Q: The target is nitrogen regulatory protein PII from Mariprofundus, possibly just one domain of it. PII proteins are signalling proteins that help bacteria match their metabolism to the nitrogen available.
Target sequence: MKYKKVMAIIISEKLEEVEKALNAMHVSGLSVTQVRGYGEYHNFYRHDMTCRHARIEIFCQTSEANAIARCIMDAAHTGMSGDGIVGILPVEQFYHIRTRSEPCVDSAD
The binder is a 64-residue miniprotein.
Starting design: GSALAQAILDLFYEILATPGQEREHLEFSRRQAAGFIKDEELFSPAGIAELREIYRRLDERIAQ

Folding the sequences together gives this model.
Amino acid sequence: MKYKKVMAIIISEKLEEVEKALNAMHVSGLSVTQVRGYGEYHNFYRHDMTCRHARIEIFCQTSEANAIARCIMDAAHTGMSGDGIVGILPVEQFYHIRTRSEPCVDSAD
Amino acid sequence: GSALAQAILDLFYEILATPGQEREHLEFSRRQAAGFIKDEELFSPAGIAELREIYRRLDERIAQ
């Protein structure tokens, strides 16, 4: 496939370091969401927004995916349990909404 | 369970649900699953059982 999605779950404290490293690679198509715990009913009354982890999603060309994944792993690494995970998924088709074209917005090359 | 443990399992399930993955990426995911199976700090016994099944399914996909 022509495109990939790199997905990662990282320690929130490493997010700034990961973002800086990805920016140095000219990666601009980054989406970040908070990973929120939802165990018991009691979590409703806390509404705790201080999540320990963040989920990152990056759409990229196949040729970029391995380098992006390695960059995230290296930047987010502590060596301890809870560092998270990185995965690479194929993307069947990918369009830029503004131009309505197949090329993605991550065209820093 | 923790939120991290469930998010990791969910990502593995998304990987397993997605066809057309390259062998090297499935092999990397299998290696990650093997590491998590050993992480009794992060995963409960039920979570470890899920990870063992995930590992088995990744192994099947790699063999195809």
What does the site on the target look like?

A: It is mostly strand. The target's K4, M7, A8 and I9 lie on strands, as do G37, H53 and the run from I85 to P90. Helix residues T62 and N66 border it, and S81, G82 and G84 add a loop. So the surface offers a greasy centre, with M7, I85, I88 and L89, beside polar or charged spots such as K4, N66 and S81.

Q: How does the starting design sit there, and where do the verdicts come from?

A: The binder has three helices, and the first two, with the loop between them, make the contacts. Both structures and verdicts are computed, not measured: a structure prediction model's confidence in the interface stands in for the effect of each sequence change. Whether any of these designs really binds is unknown. Each design is compared with the reference, the best one so far, which at first is the starting design.

Q: Take T18I+F28V. T18 is in the binder's first loop and F28 is on helix 2. What happens?

A: In the reference, T18 rests against the target's P90 and F28 against its M73. Predicted binding is much weaker with both mutations, and the reference stays. The model no longer places the binder reliably, so no new contacts can be read. Valine is smaller than phenylalanine and may fill less space near M73, but the two changes can't be separated.

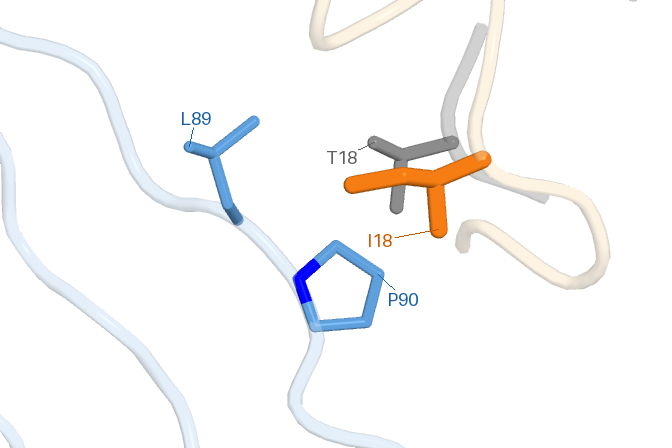
T18I, with the old side chain in gray, the new one in orange and the target's L89 and P90 in blue. In every panel, a dashed line is a polar contact in that particular model; the discussion ignores those that don't recur across predictions.

Q: What about E22V+E24K, at the end of the loop and the start of helix 2?

A: Binder E22 forms a salt bridge with the target's K4, and E24 hydrogen-bonds to N66. The pair is predicted to destabilize the complex severely, so neither mutation is kept. The pose is again unreliable. Valine has no charge to offer K4, which probably hurts, though E24K may be as much to blame.

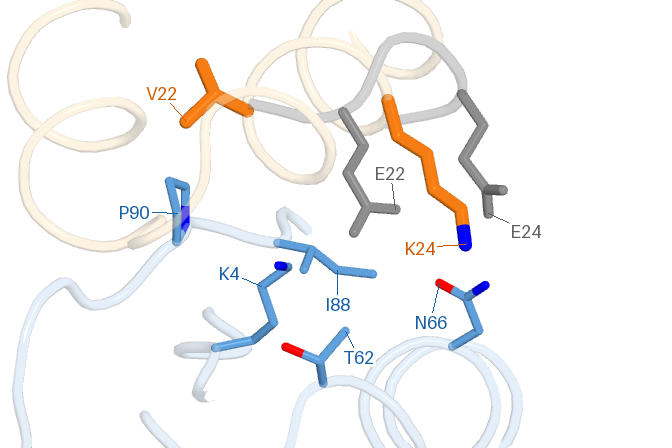
E22V and E24K, laid onto the earlier design's pose, near the target's K4, T62, N66, I88 and P90.

Q: Next is A3E+H25N+E60R, with one mutation on each helix. What did those residues do?

A: A3 lies lightly against the target's V35, R36 and G37. H25 hydrogen-bonds to N66 and covers I88, while E60, on helix 3, has no lasting contact. The predicted effect is strongly negative, and the reference is unchanged. With no dependable pose, the contacts don't say which mutation matters. One candidate is H25N, since asparagine is smaller than histidine and has less surface to lay over I88.

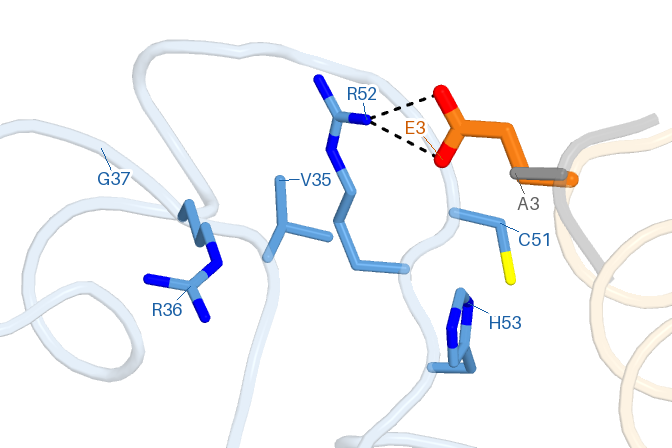
A3E beside the target's V35, R36, G37, C51, R52 and H53.

Q: F12Y+G20A looks gentler. F12 is on helix 1 and G20 is in the loop.

A: F12 sits against the target's I85, and G20 only grazes P90. Even so, predicted affinity falls sharply, and the design is dropped. The binding pose is lost along with it. Tyrosine brings a polar hydroxyl to a position that faces a greasy isoleucine, a possible reason, but G20A is not ruled out.

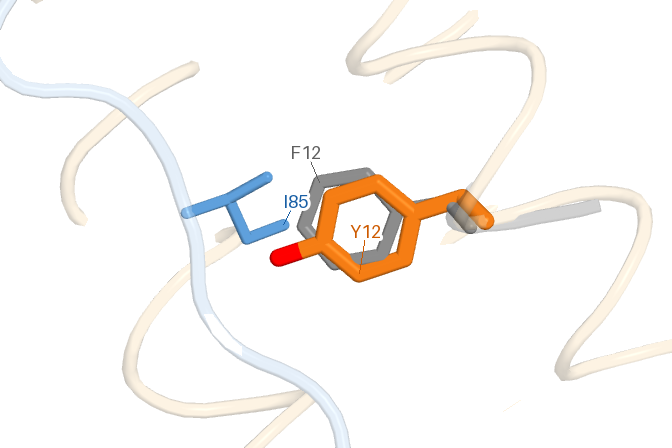
F12Y next to the target's I85.

Q: And F12I+E24R+F28H, which changes three contact residues at once?

A: These are the residues that meet I85, N66 and M73 of the target. The model predicts a large loss, and all three mutations are discarded. No trustworthy contacts remain to compare. Arginine reverses the charge of E24, and histidine is more polar than the phenylalanine it replaces near M73, so there are several suspects and no way to choose among them.

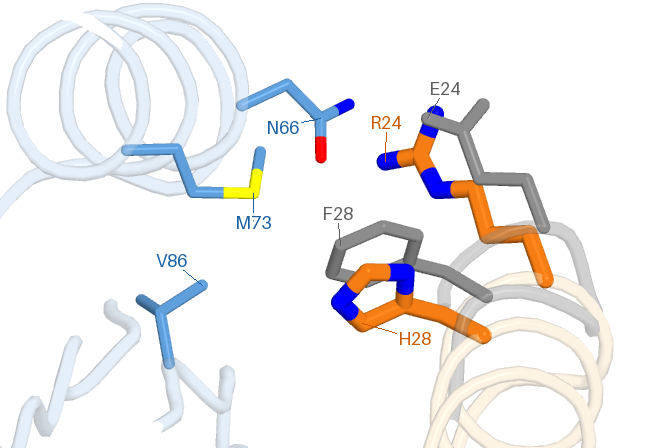
E24R and F28H near the target's N66, M73 and V86.

Q: G1S is a single mutation at the very start of the chain. Does it matter?

A: G1 has no lasting contact with the target. Predicted binding is nonetheless weaker, by a clear but not drastic margin, so glycine stays. S1 doesn't reach the target either, and the contacts offer no explanation.

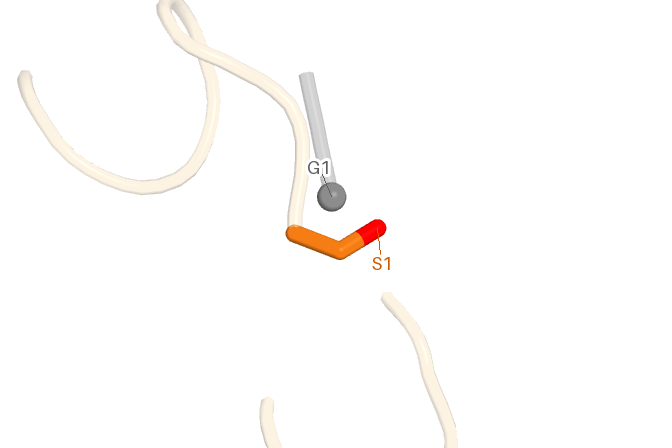
G1S, with no target residue close enough to be drawn.

Q: Now L11F+F28M+S29M. L11 is on helix 1, and the other two are on helix 2.

A: L11 touches the target's M7 and I85, F28 touches M73, and S29 has no steady partner. Together the three mutations are predicted to stabilize the complex, and the design becomes the new reference. F11 now reaches M7, A8, I9, I85, V86 and G87, M28 moves to G87, and M29 gains I85. T18 also picks up L89, while Q32 loses its packing against I85. More nonpolar surface over this strand is a likely reason, but the gain belongs to the set, not to any one mutation.

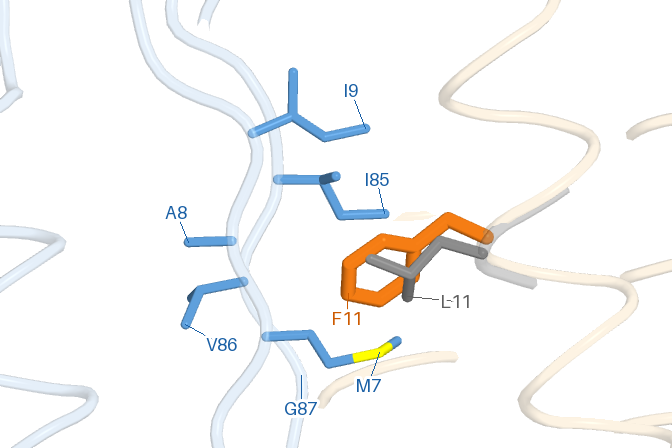
L11F against the target's M7, A8, I9, I85, V86 and G87.

Q: With that reference, what does G35P do? G35 is on helix 2.

A: G35 makes no steady contact with the target. The mutation is predicted to destabilize the complex badly, and the reference holds. P35 touches nothing on the target either, but I8 on helix 1 loses its contact with I85. Proline tends to disrupt helices, so the harm probably comes through the binder's own shape.

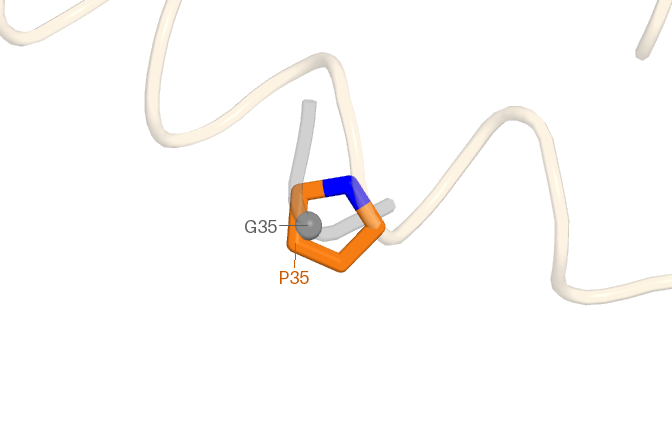
G35P, with no target residue close enough to be drawn.

Q: M28F puts phenylalanine back at 28 while F11 and M29 stay. Is that harmless?

A: M28 rests on the target's G87. Predicted affinity drops steeply when it alone is changed, so methionine is kept. The model gives no firm pose for F28. The starting design carried phenylalanine here, but alongside L11 and S29. A bulky, stiff aromatic ring may fit less well in the new surroundings than flexible methionine does.

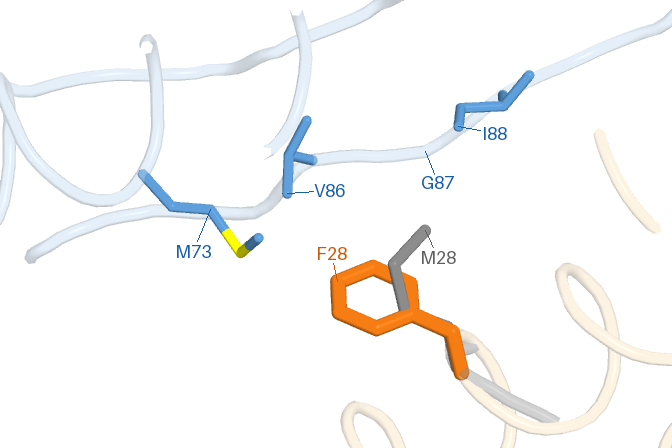
M28F, laid onto the earlier design's pose, near the target's M73, V86, G87 and I88.

Q: How about F11W+I15V+T18W, along helix 1 and into the loop?

A: F11 covers the target from M7 to I9 and from I85 to G87, I15 meets L89, and T18 meets L89 and P90. The predicted effect is strongly negative, and none of the three is adopted. The interface can't be read with confidence. Tryptophan is much larger than threonine and larger than phenylalanine, so crowding is plausible, but the blame can't be divided.

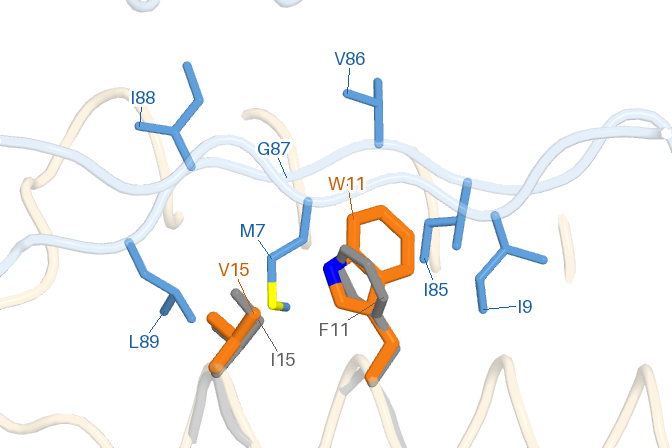
F11W and I15V, laid onto the earlier design's pose, near the target's M7, I9, I85, V86, G87, I88 and L89.

Q: E24W+D39N changes two polar contacts. D39 is in the loop after helix 2. What follows?

A: E24 hydrogen-bonds to the target's N66, and D39 to its S81. A large predicted loss follows, and the reference stands. The placement becomes too uncertain to show new contacts. Tryptophan can't carry the negative charge that E24 brings to N66, which may contribute, but D39N changes at the same time.

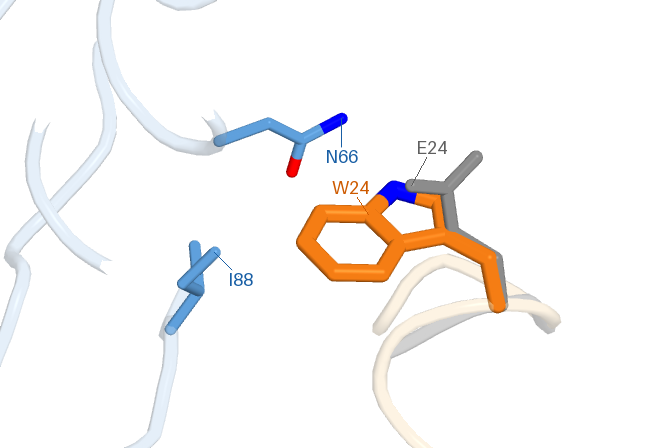
E24W, laid onto the earlier design's pose, near the target's N66 and I88.

Q: Then E24S alone. Serine is still polar, so can it replace glutamate?

A: Not according to the model. Predicted binding is weaker, though the fall is more moderate, and E24 is retained. S24 has no steady contact with the target, so the bond to N66 is gone. Serine's side chain is shorter, and it probably can't reach.

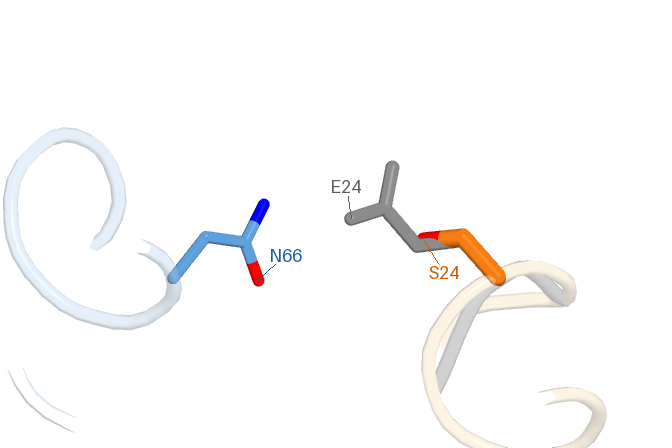
E24S beside the target's N66.

Q: F11L+H25D restores leucine at 11 and puts an acid at 25. What changes?

A: F11 has its broad contact with the target's two strands, and H25 has N66 and I88. Predicted affinity is essentially unchanged, so the reference keeps its place. L11 retreats to M7 and I85, while D25 forms a salt bridge with K4 and still touches I88. M29 also gains G87. The new charge pairing may make up for the smaller side chain at 11, but the two effects aren't measured apart.

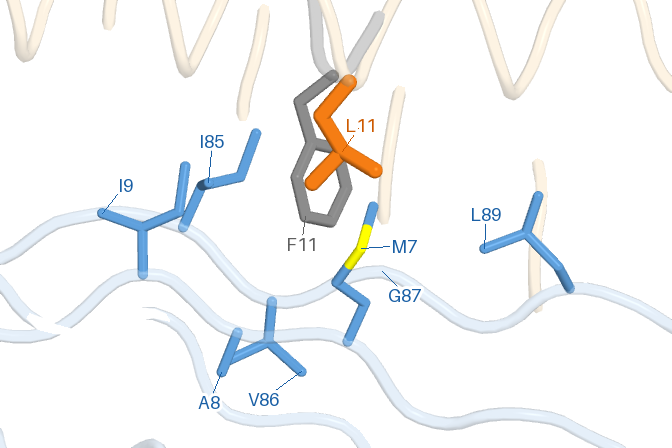
F11L against the target's M7, A8, I9, I85, V86, G87 and L89.

Q: What does D39N do by itself?

A: D39 hydrogen-bonds to the target's S81. Changing it is predicted to destabilize the complex strongly, and aspartate remains. N39 has only slight contact with S81 and G82. Elsewhere, E14 loses its salt bridge with K5 and its contact with M7, though Q32 gains V86. Asparagine is close to aspartate in size, so the missing negative charge is the likelier cause.

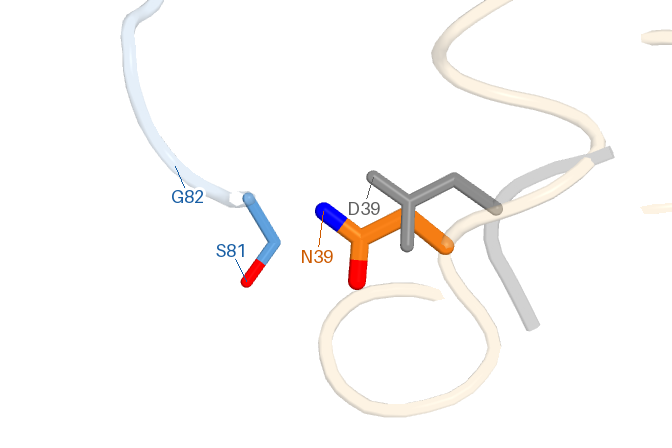
D39N near the target's S81 and G82.

Q: And E24K on its own, without E22V?

A: Here too E24 starts with its hydrogen bond to the target's N66. The model predicts a large loss, so lysine is rejected. K24 has only faint contact with N66, and M28 lets go of G87, although Q32 regains I85. Lysine is long enough to span a similar distance, so the reversed charge is a reasonable suspect.

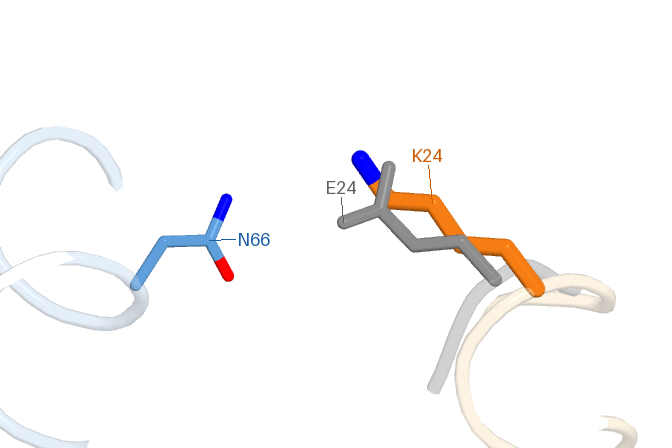
E24K beside the target's N66.

Q: E14I+E40P removes two acids. E14 is on helix 1, and E40 is in the loop after helix 2.

A: E14 makes salt bridges with the target's K5 and R55 and also touches M7 and L89. E40 has no steady contact. The predicted effect is positive, and both mutations enter the reference. I14 gives up the salt bridges but keeps M7 and L89, P40 still touches nothing, and Q21 loses its hold on P90. Isoleucine suits greasy neighbours such as M7 and L89, which may help, but the share due to E40P is unknown.

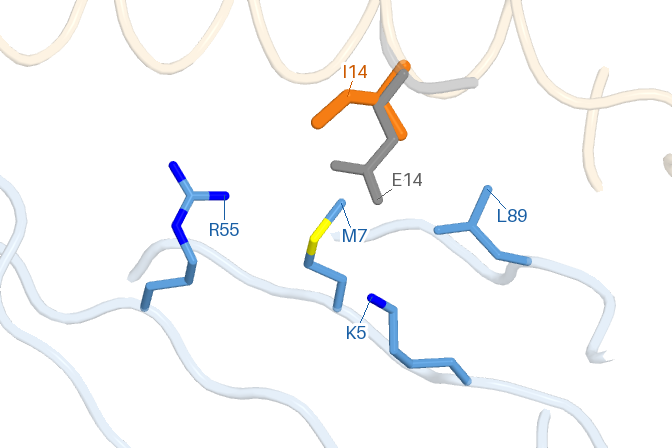
E14I near the target's K5, M7, R55 and L89.

Q: Q21M is a single mutation in the first loop. What does it do to the reference?

A: Q21 by now only brushes the target's I88, L89 and P90. Methionine brings a predicted gain in affinity, and this design becomes the reference. M21 settles firmly against the same three residues. Its side chain is about as long as glutamine's but nonpolar, a better match for this greasy patch. As the only change, it can take the credit.

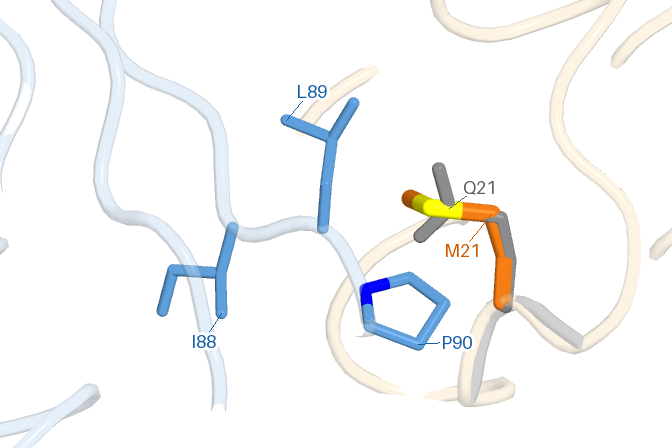
Q21M against the target's I88, L89 and P90.

Q: What of A7Y+F12W+I14F, which enlarges three side chains on helix 1?

A: A7 lightly touches the target's I9 and H53, F12 meets I85, and I14 meets M7. Predicted binding is far weaker, and the reference doesn't change. The model can't settle on a pose. Three larger side chains on one helix may simply be too bulky for the space, but no single one can be singled out.

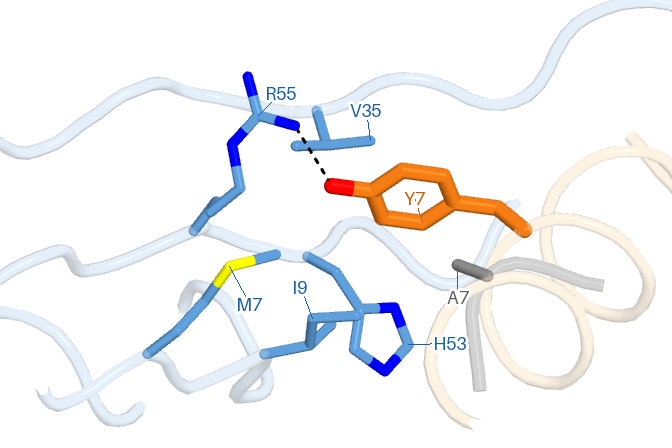
A7Y near the target's M7, I9, V35, H53 and R55.

Q: Which design is the best overall?

A: It is the starting design plus L11F, E14I, Q21M, F28M, S29M and E40P, and its predicted binding is far stronger than the starting design's.
Final design: GSALAQAILDFFYIILATPGMEREHLEMMRRQAAGFIKDPELFSPAGIAELREIYRRLDERIAQ

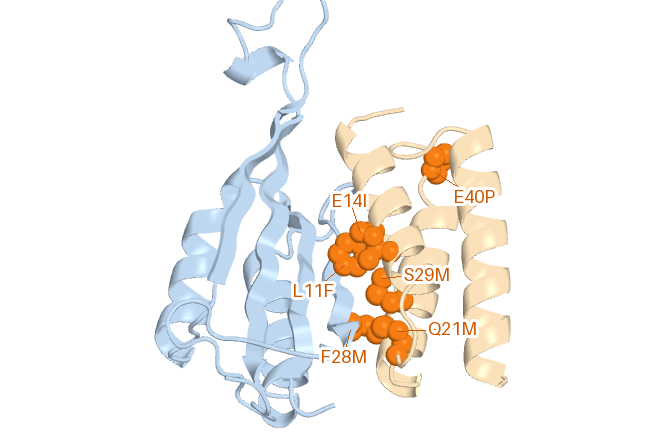
The whole final complex, with the target in pale blue, the binder in pale orange and the side chains that differ from the start as orange spheres.

Q: So what does this target want from a binder?

A: The predictions favor a nonpolar face on helix 1 and the loop after it, set against the target's M7, I85 and the stretch from I88 to P90. Position 21 gives the clearest lesson, because methionine beats glutamine there on its own. Isoleucine at 14 and phenylalanine at 11 belong to improved designs, but each arrived with other mutations, and leucine at 11 did equally well alongside H25D. F12 is best left alone: tyrosine, isoleucine and tryptophan all came with large predicted losses, though always in company. L4, I8 and F36 also make greasy contacts, but they were never varied.

On helix 2, methionine at 28 is favored over phenylalanine once F11 and M29 are present. Around this greasy area, the polar contacts need exact side chains. Position 24 calls for glutamate facing N66, since serine and lysine each fail alone, and position 39 calls for aspartate facing S81, where even asparagine is costly. Position 25 is less settled, as aspartate may serve there. E22, paired with K4, is worth keeping, although its only test included E24K.

The things to avoid are proline at 35 within helix 2, a reversed charge at 24, and several bulky replacements at once on helix 1. Residues away from the target also deserve care, because G1S was predicted to hurt without any contact to explain it.